Side-chain replacements in a nanobody against a bacterial lipoyl-binding domain-containing protein

The target sequence, possibly one domain of the full protein: MKNIRNFNIRTDLWYETGDGFWLDVHGNTARIGMSPLVQETTGSFVAINLNKEATPLARGESFGSLEAEKHVGHLKAPVSGKIVTVNPKVLENPRLINTDPYGKGWLVEIEMNRFEEEKQNLLKGEVEVTAWFESEIAKYEDKGWIAES

The starting nanobody (VHH) sequence: EVQLVESGGGVVQPGGSLRLSCAASGFTYKIDVMYWYRQAAGIERELIASIIYSGSALYVDSVKGRFTISRDNSENTMYLQMNSLRAEDTGLYYCAALADDPSSPYPGFSIKYWGQGTLVTVSS

A model of the two together, with the target as the first chain:
């Protein structure tokens, strides 16, 4: 956990930068959640729908939908594979995505089948992730989405 | 069409210097972050430095004090000044960039783009 401009960020995870997902990779399985920065553009999450376990996914394909105060949208798969676990706690309480984004707020686990090919589309490494979050937070400050820095 | 084109690679003796360039074209929005990676034969590509739009730079330990990353936002070009080169610096050097996708409905998130690489050889 690293503090970057007042955000606590896990710089030891993989990131999908287009939709702001973190990926916790263990072997061929990834646990997927949303970075703490996403809520600054969307507000608090009020409803979530996730595709069922055993659903096959291609990268970019929808695996669910998320409704927030400022936004409604599809959750696009950051990697190809199939869903092996869905987090029942966020189905009951979507606010966990906001309050515990790296802990109880995870969404699904995917058994990946194209990770070696697809990992070049992701961001990994302390320097890489730190630079990205600093750039994103500065853009949010410039747009007035967050108050300070 | 979005492109990143590296140049400036070549053969240099240990202790020598090279300056690499990465010219970016086809981007309709500002480029948020630019990176230099390198890949030695038989090894996975590794990050060596990053620079964000404001000019703030980060380096991995193995190049700190020897390499300097910079960018010219008016030319959409990034540079890597490599000094005190060593044999272990030999490899293909790749540019990468994070820039907003103009077709994305989500503000503030980025797509990653890659260049094709330029070869640096440090040998006696």

The site centred on a helical stretch of the target, where V127, A131 and W132 offered nonpolar surface among the charged E128, E136 and K139. Target loops at T17 to D19 and L122 to L123 completed it. The nanobody met this surface with its three binding loops, CDR1 to CDR3, and several framework residues. Numbering ran sequentially along each chain, with no antibody scheme.

Every structure and outcome here was a computational prediction, not a laboratory measurement. Each candidate was made from the best design so far, called the parent, and compared with it.

The first candidate carried Y35R in CDR1, where the tyrosine lay against target L123 and E128 and hydrogen-bonded to the E128 backbone. The result was a large predicted loss. The variant could not be placed reliably, but a flexible, charged arginine was probably a poor substitute for the ring, even beside a glutamate.

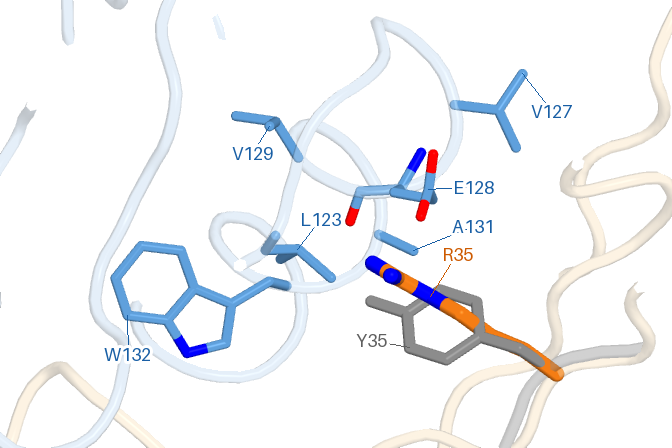
Y35R overlaid on the parent's pose near target L123 and E128, with the old side chain gray, the new one orange and target residues blue. Here and below, any dashes link polar atoms that lie close in one sampled model; the discussion ignores those that don't recur across predictions.

D32N changed a CDR1 aspartate that formed a salt bridge with target K139 while sitting near the negative E136. Computed binding went up, and this candidate became the parent. The asparagine gave up the bridge and made a backbone hydrogen bond with target S135. In this setting, relief from charge repulsion may have outweighed the lost attraction.

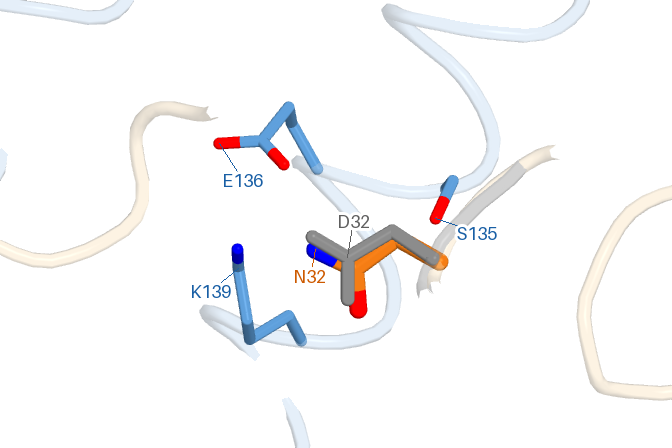
D32N beside target S135, E136 and K139.

P107N+F109K altered CDR3. The proline had contacted target T41 and W145, with a backbone hydrogen bond to Y140, and the phenylalanine had rested on target G18, D19, G20, V38 and W132. The pair was predicted to be advantageous and was carried forward. N107 kept the W145 contact, while K109 lay along G18 and D19 and formed a salt bridge with D19, despite the positive target K76 nearby. Charge pairing plausibly suited this acidic loop, though neither replacement was tested alone.

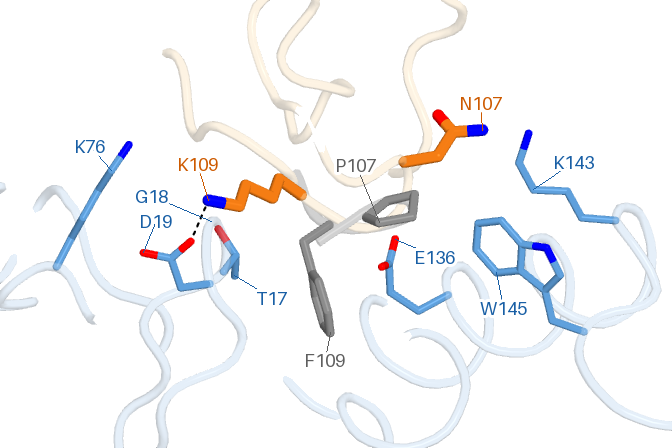
P107N+F109K with target G18, D19, K76 and W145.

S50I+S110T replaced two serines. S50 in CDR2 grazed target V127 and A131, while S110 in CDR3 made backbone hydrogen bonds with target T17 and G18 and another hydrogen bond to E136. Computed binding went down sharply. No dependable arrangement emerged to explain why, although either branched side chain might have crowded its surroundings.

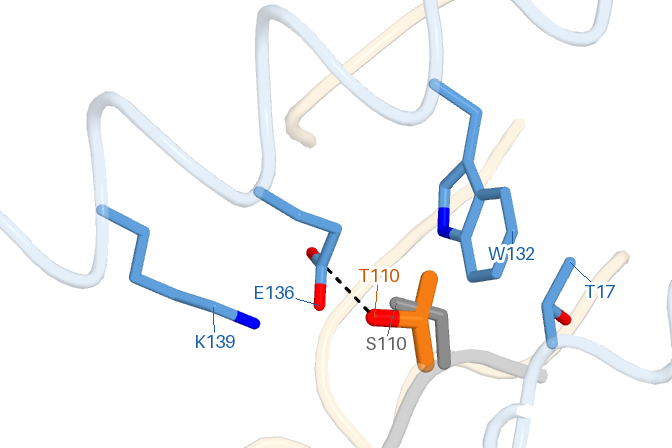
S110T near target T17, W132, E136 and K139.

I52L+Y59L fell in CDR2, where I52 sat against target A131 and S135 and Y59 only brushed V127. The combination was predicted to diminish binding. L52 retained just A131, L59 had no lasting contact, and the neighbouring binder L58 lost target T130. The loop seemed to fit less closely against the helix.

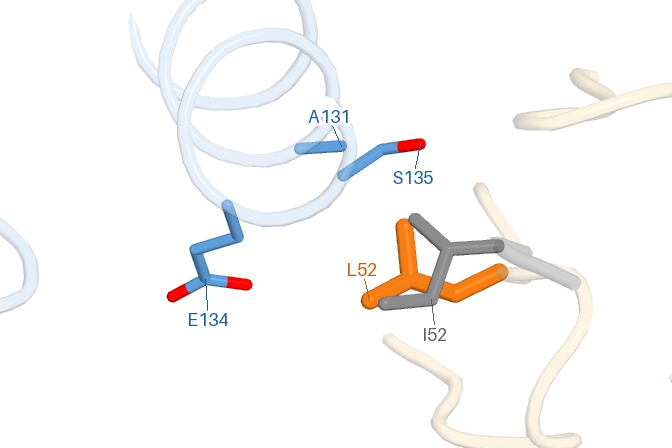
I52L beside target A131, E134 and S135.

N107S shortened the CDR3 asparagine that leaned on target W145. It was predicted to be tolerated, with no clear change, so the parent stayed. The serine made only glancing contact with target T41, Y140 and W145, suggesting that close packing at this position contributed little.

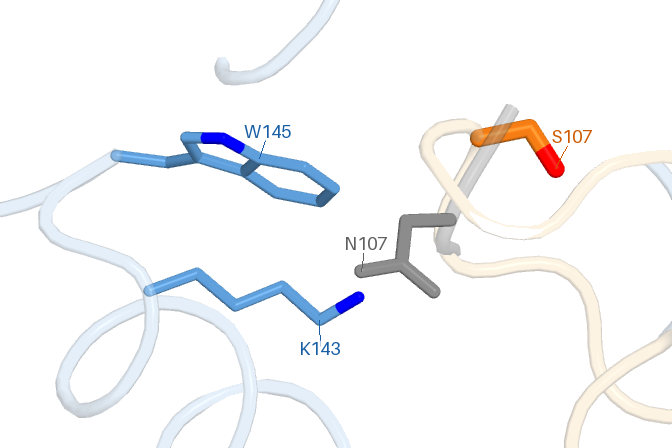
N107S near target K143 and W145.

D100Y+N107P replaced a CDR3 aspartate that paired with target K139 near E136, and restored proline where N107 touched target W145. This was predicted to be severely damaging. P107 still met W145, but Y100 found no steady partner. Losing the salt bridge was a likely cause, although the proline could have shared the blame.

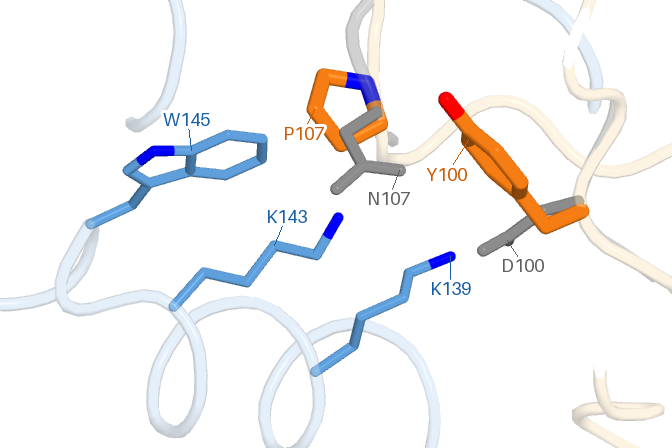
D100Y+N107P with target K139, K143 and W145.

S110G removed the side chain of the CDR3 serine bonded to target T17, G18 and E136. A predicted loss followed. The nanobody shifted, and G110 bonded backbone to backbone with target N121 instead. Binder I52, K109 and I111 picked up contacts, but Y35 lost target L123 and framework E44 lost its salt bridge to target K119. Glycine, more flexible and lacking a hydroxyl, may have failed to hold the loop in place.

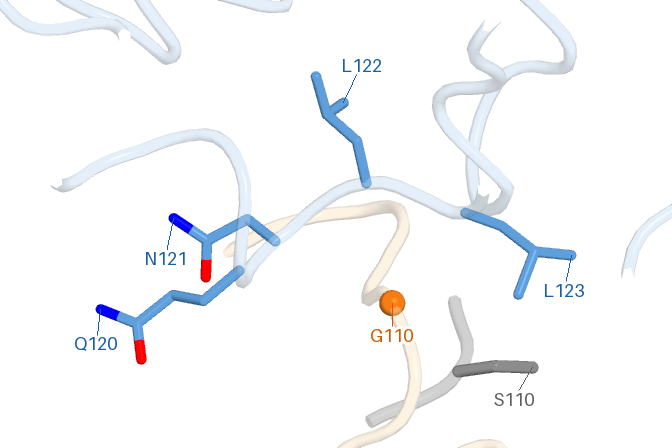
S110G, with the parent overlaid on the new pose, near target Q120, N121 and L123.

N32D+Y106R reverted the CDR1 asparagine bonded to target S135 and replaced a CDR3 tyrosine that skimmed target G73. Computed binding held about level, and the parent was retained. D32 regained both the K139 bridge and its proximity to E136, while R106 made no persistent contact. Given the earlier gain from D32N, either the arginine offset a cost or position 32 mattered less in this parent; the contacts did not settle which.

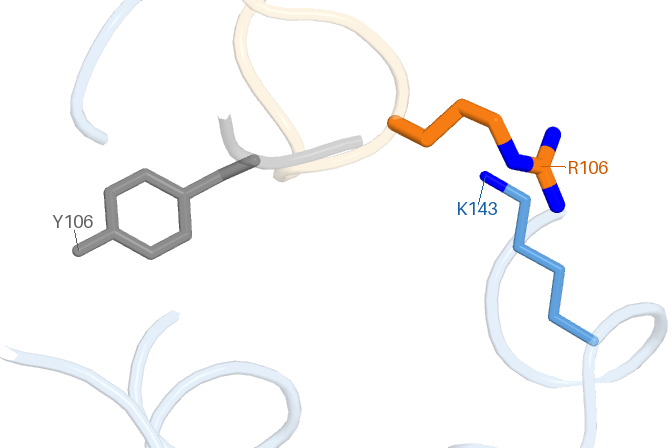
Y106R, with the parent overlaid on the new pose, near target K143.

G108D added a charge at a CDR3 glycine in faint contact with target E136 and K139. The replacement was predicted to be neutral and was not kept. D108 reached target W145, but binder S110 lost its hydrogen bond to E136, so the two effects may have cancelled.

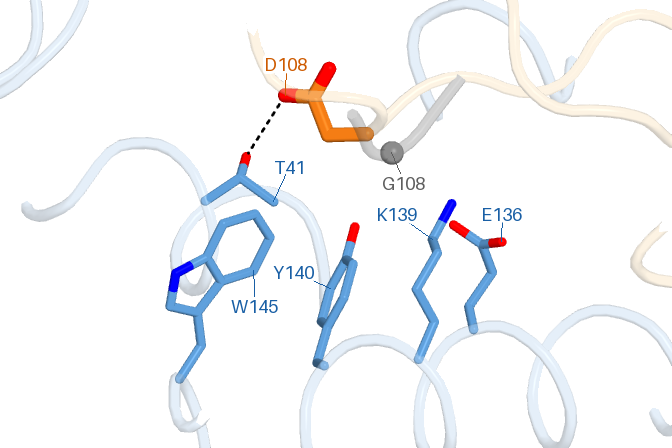
G108D among target E136, K139, Y140 and W145.

V33K+Y35N changed two CDR1 residues, the valine resting on target A131 and the tyrosine engaging target L123 and E128. The predicted loss was large. The complex was too uncertain to yield contacts, but a charge over A131 and a small polar group in place of the ring could each have spoiled nonpolar packing.

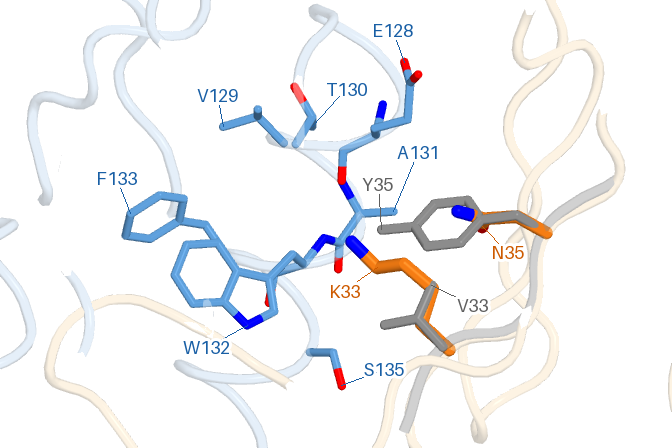
V33K+Y35N overlaid on the parent's pose beside target E128, A131 and W132.

Y59S+G108L involved two lightly engaged positions, Y59 beside target V127 and G108 beside target E136 and K139. Computed binding went down. S59 still brushed V127, while L108 gained contacts with target L37, V38 and Y140, including a backbone hydrogen bond to Y140. These contacts did not explain the decline, a reminder that touching more of the target need not improve a design.

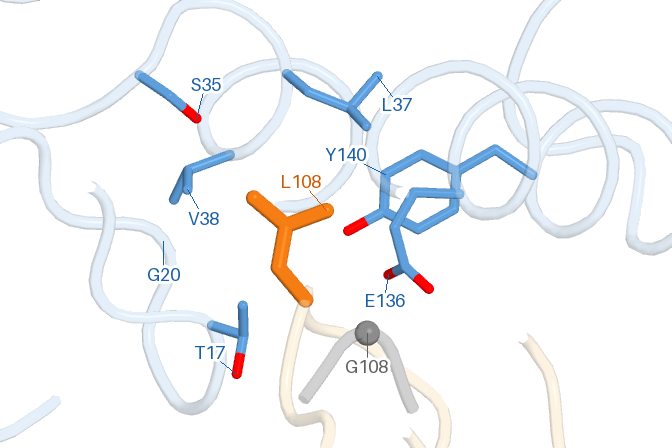
G108L among target L37, V38, E136 and Y140.

N32Y+V33M enlarged adjacent CDR1 residues, one bonded to target S135 and the other seated on A131. The pair was predicted to diminish binding greatly. No trustworthy pose was obtained, though the added bulk may have exceeded the room between loop and helix.

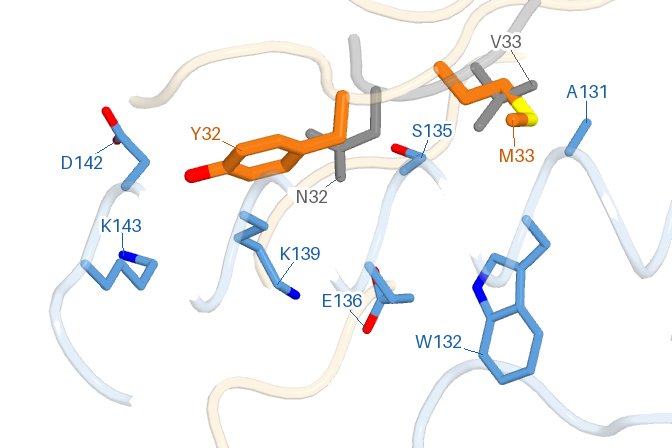
N32Y+V33M near target A131, W132, S135 and K139.

Y106P+S110T replaced the CDR3 tyrosine at the edge of target G73 and the serine bonded to target T17, G18 and E136. It brought a predicted gain and became the parent. P106 had no stable target contact. T110 kept hydrogen bonds to all three partners and also pressed against T17, while binder L98 gained target L123. Threonine's methyl group may have improved the fit, or proline may have stiffened the loop. The outcome also pointed to S50I as the likelier problem in S50I+S110T.

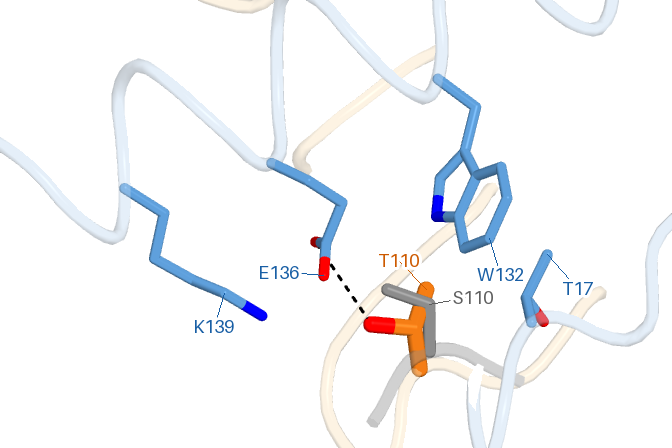
S110T beside target T17, W132, E136 and K139.

V33L+I52L exchanged two binder residues that both rested on target A131. Computed binding dropped steeply. L33 touched target A131 and W132, L52 moved to S135, and binder L58 gained A131. The contacts offered no clear cause, but leucine branches farther from the backbone than valine or isoleucine, and that shape may have fitted the helix poorly.

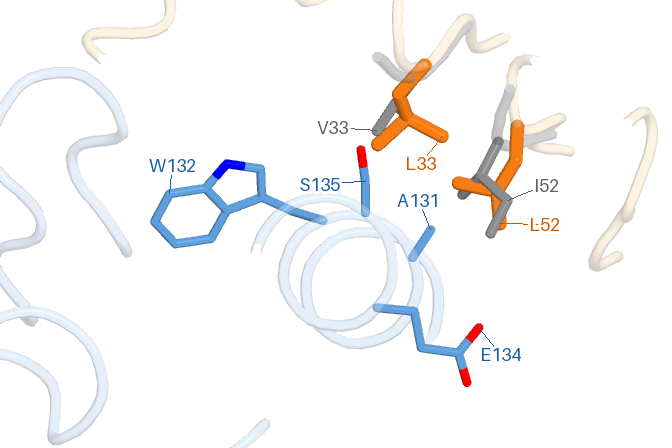
V33L+I52L with target A131, W132 and S135.

K109L replaced the CDR3 lysine that lay on target G18 and paired with D19. This was predicted to be strongly damaging. Leucine merely grazed G18, and the losses spread: binder L98 left target L123, T110 lost its backbone bond with G18, and framework W114 lost its bond to target Q120. The salt bridge had probably helped anchor CDR3.

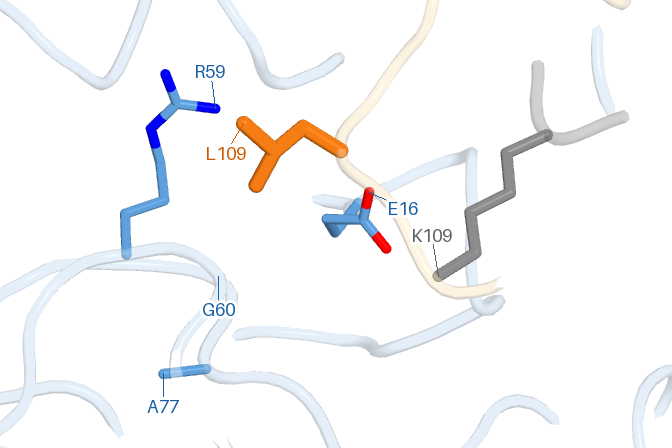
K109L, with the parent overlaid on the new pose, near target E16, R59, G60 and A77.

The best design overall carried D32N+Y106P+P107N+F109K+S110T. It showed a large predicted gain over the start, and its interface was modelled with confidence.

The final sequence: EVQLVESGGGVVQPGGSLRLSCAASGFTYKINVMYWYRQAAGIERELIASIIYSGSALYVDSVKGRFTISRDNSENTMYLQMNSLRAEDTGLYYCAALADDPSSPPNGKTIKYWGQGTLVTVSS

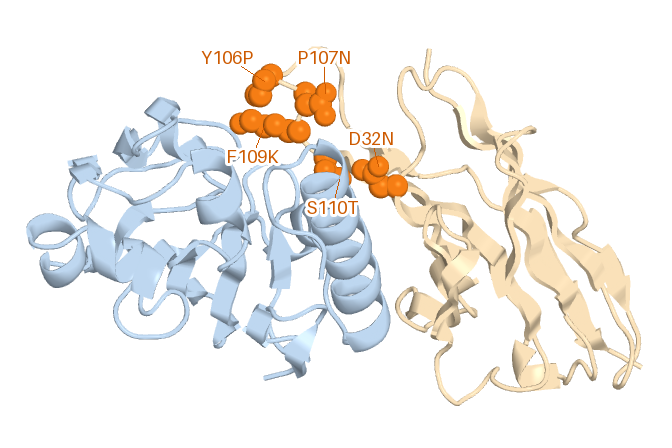
The final complex, with the target pale blue, the binder pale orange and side chains that differ from the start as orange spheres.

Along the target helix, the predictions favored closely fitted nonpolar residues: binder V33 and I52 over target A131, and the aromatic Y35 against target L123 and E128. Every candidate that changed one of these fared worse, although only Y35 was changed alone. Small side chains seemed preferable at binder positions 32 and 50, with neutral asparagine helping at 32 in one setting. Binder Y37, E44, L47, L58, L98, K112 and W114 also supported the interface but were never varied.

In CDR3, the predictions favored a positive side chain at 109 facing target D19, a small hydroxyl-bearing residue at 110 linking target T17, G18 and E136, and probably an acid at 100 facing target K139. Positions 106 to 108 were more permissive. The changes to avoid were added bulk or charge in the helix-facing nonpolar patch, leucine swaps there however conservative they looked, glycine at 110, and removal of the CDR3 salt bridges.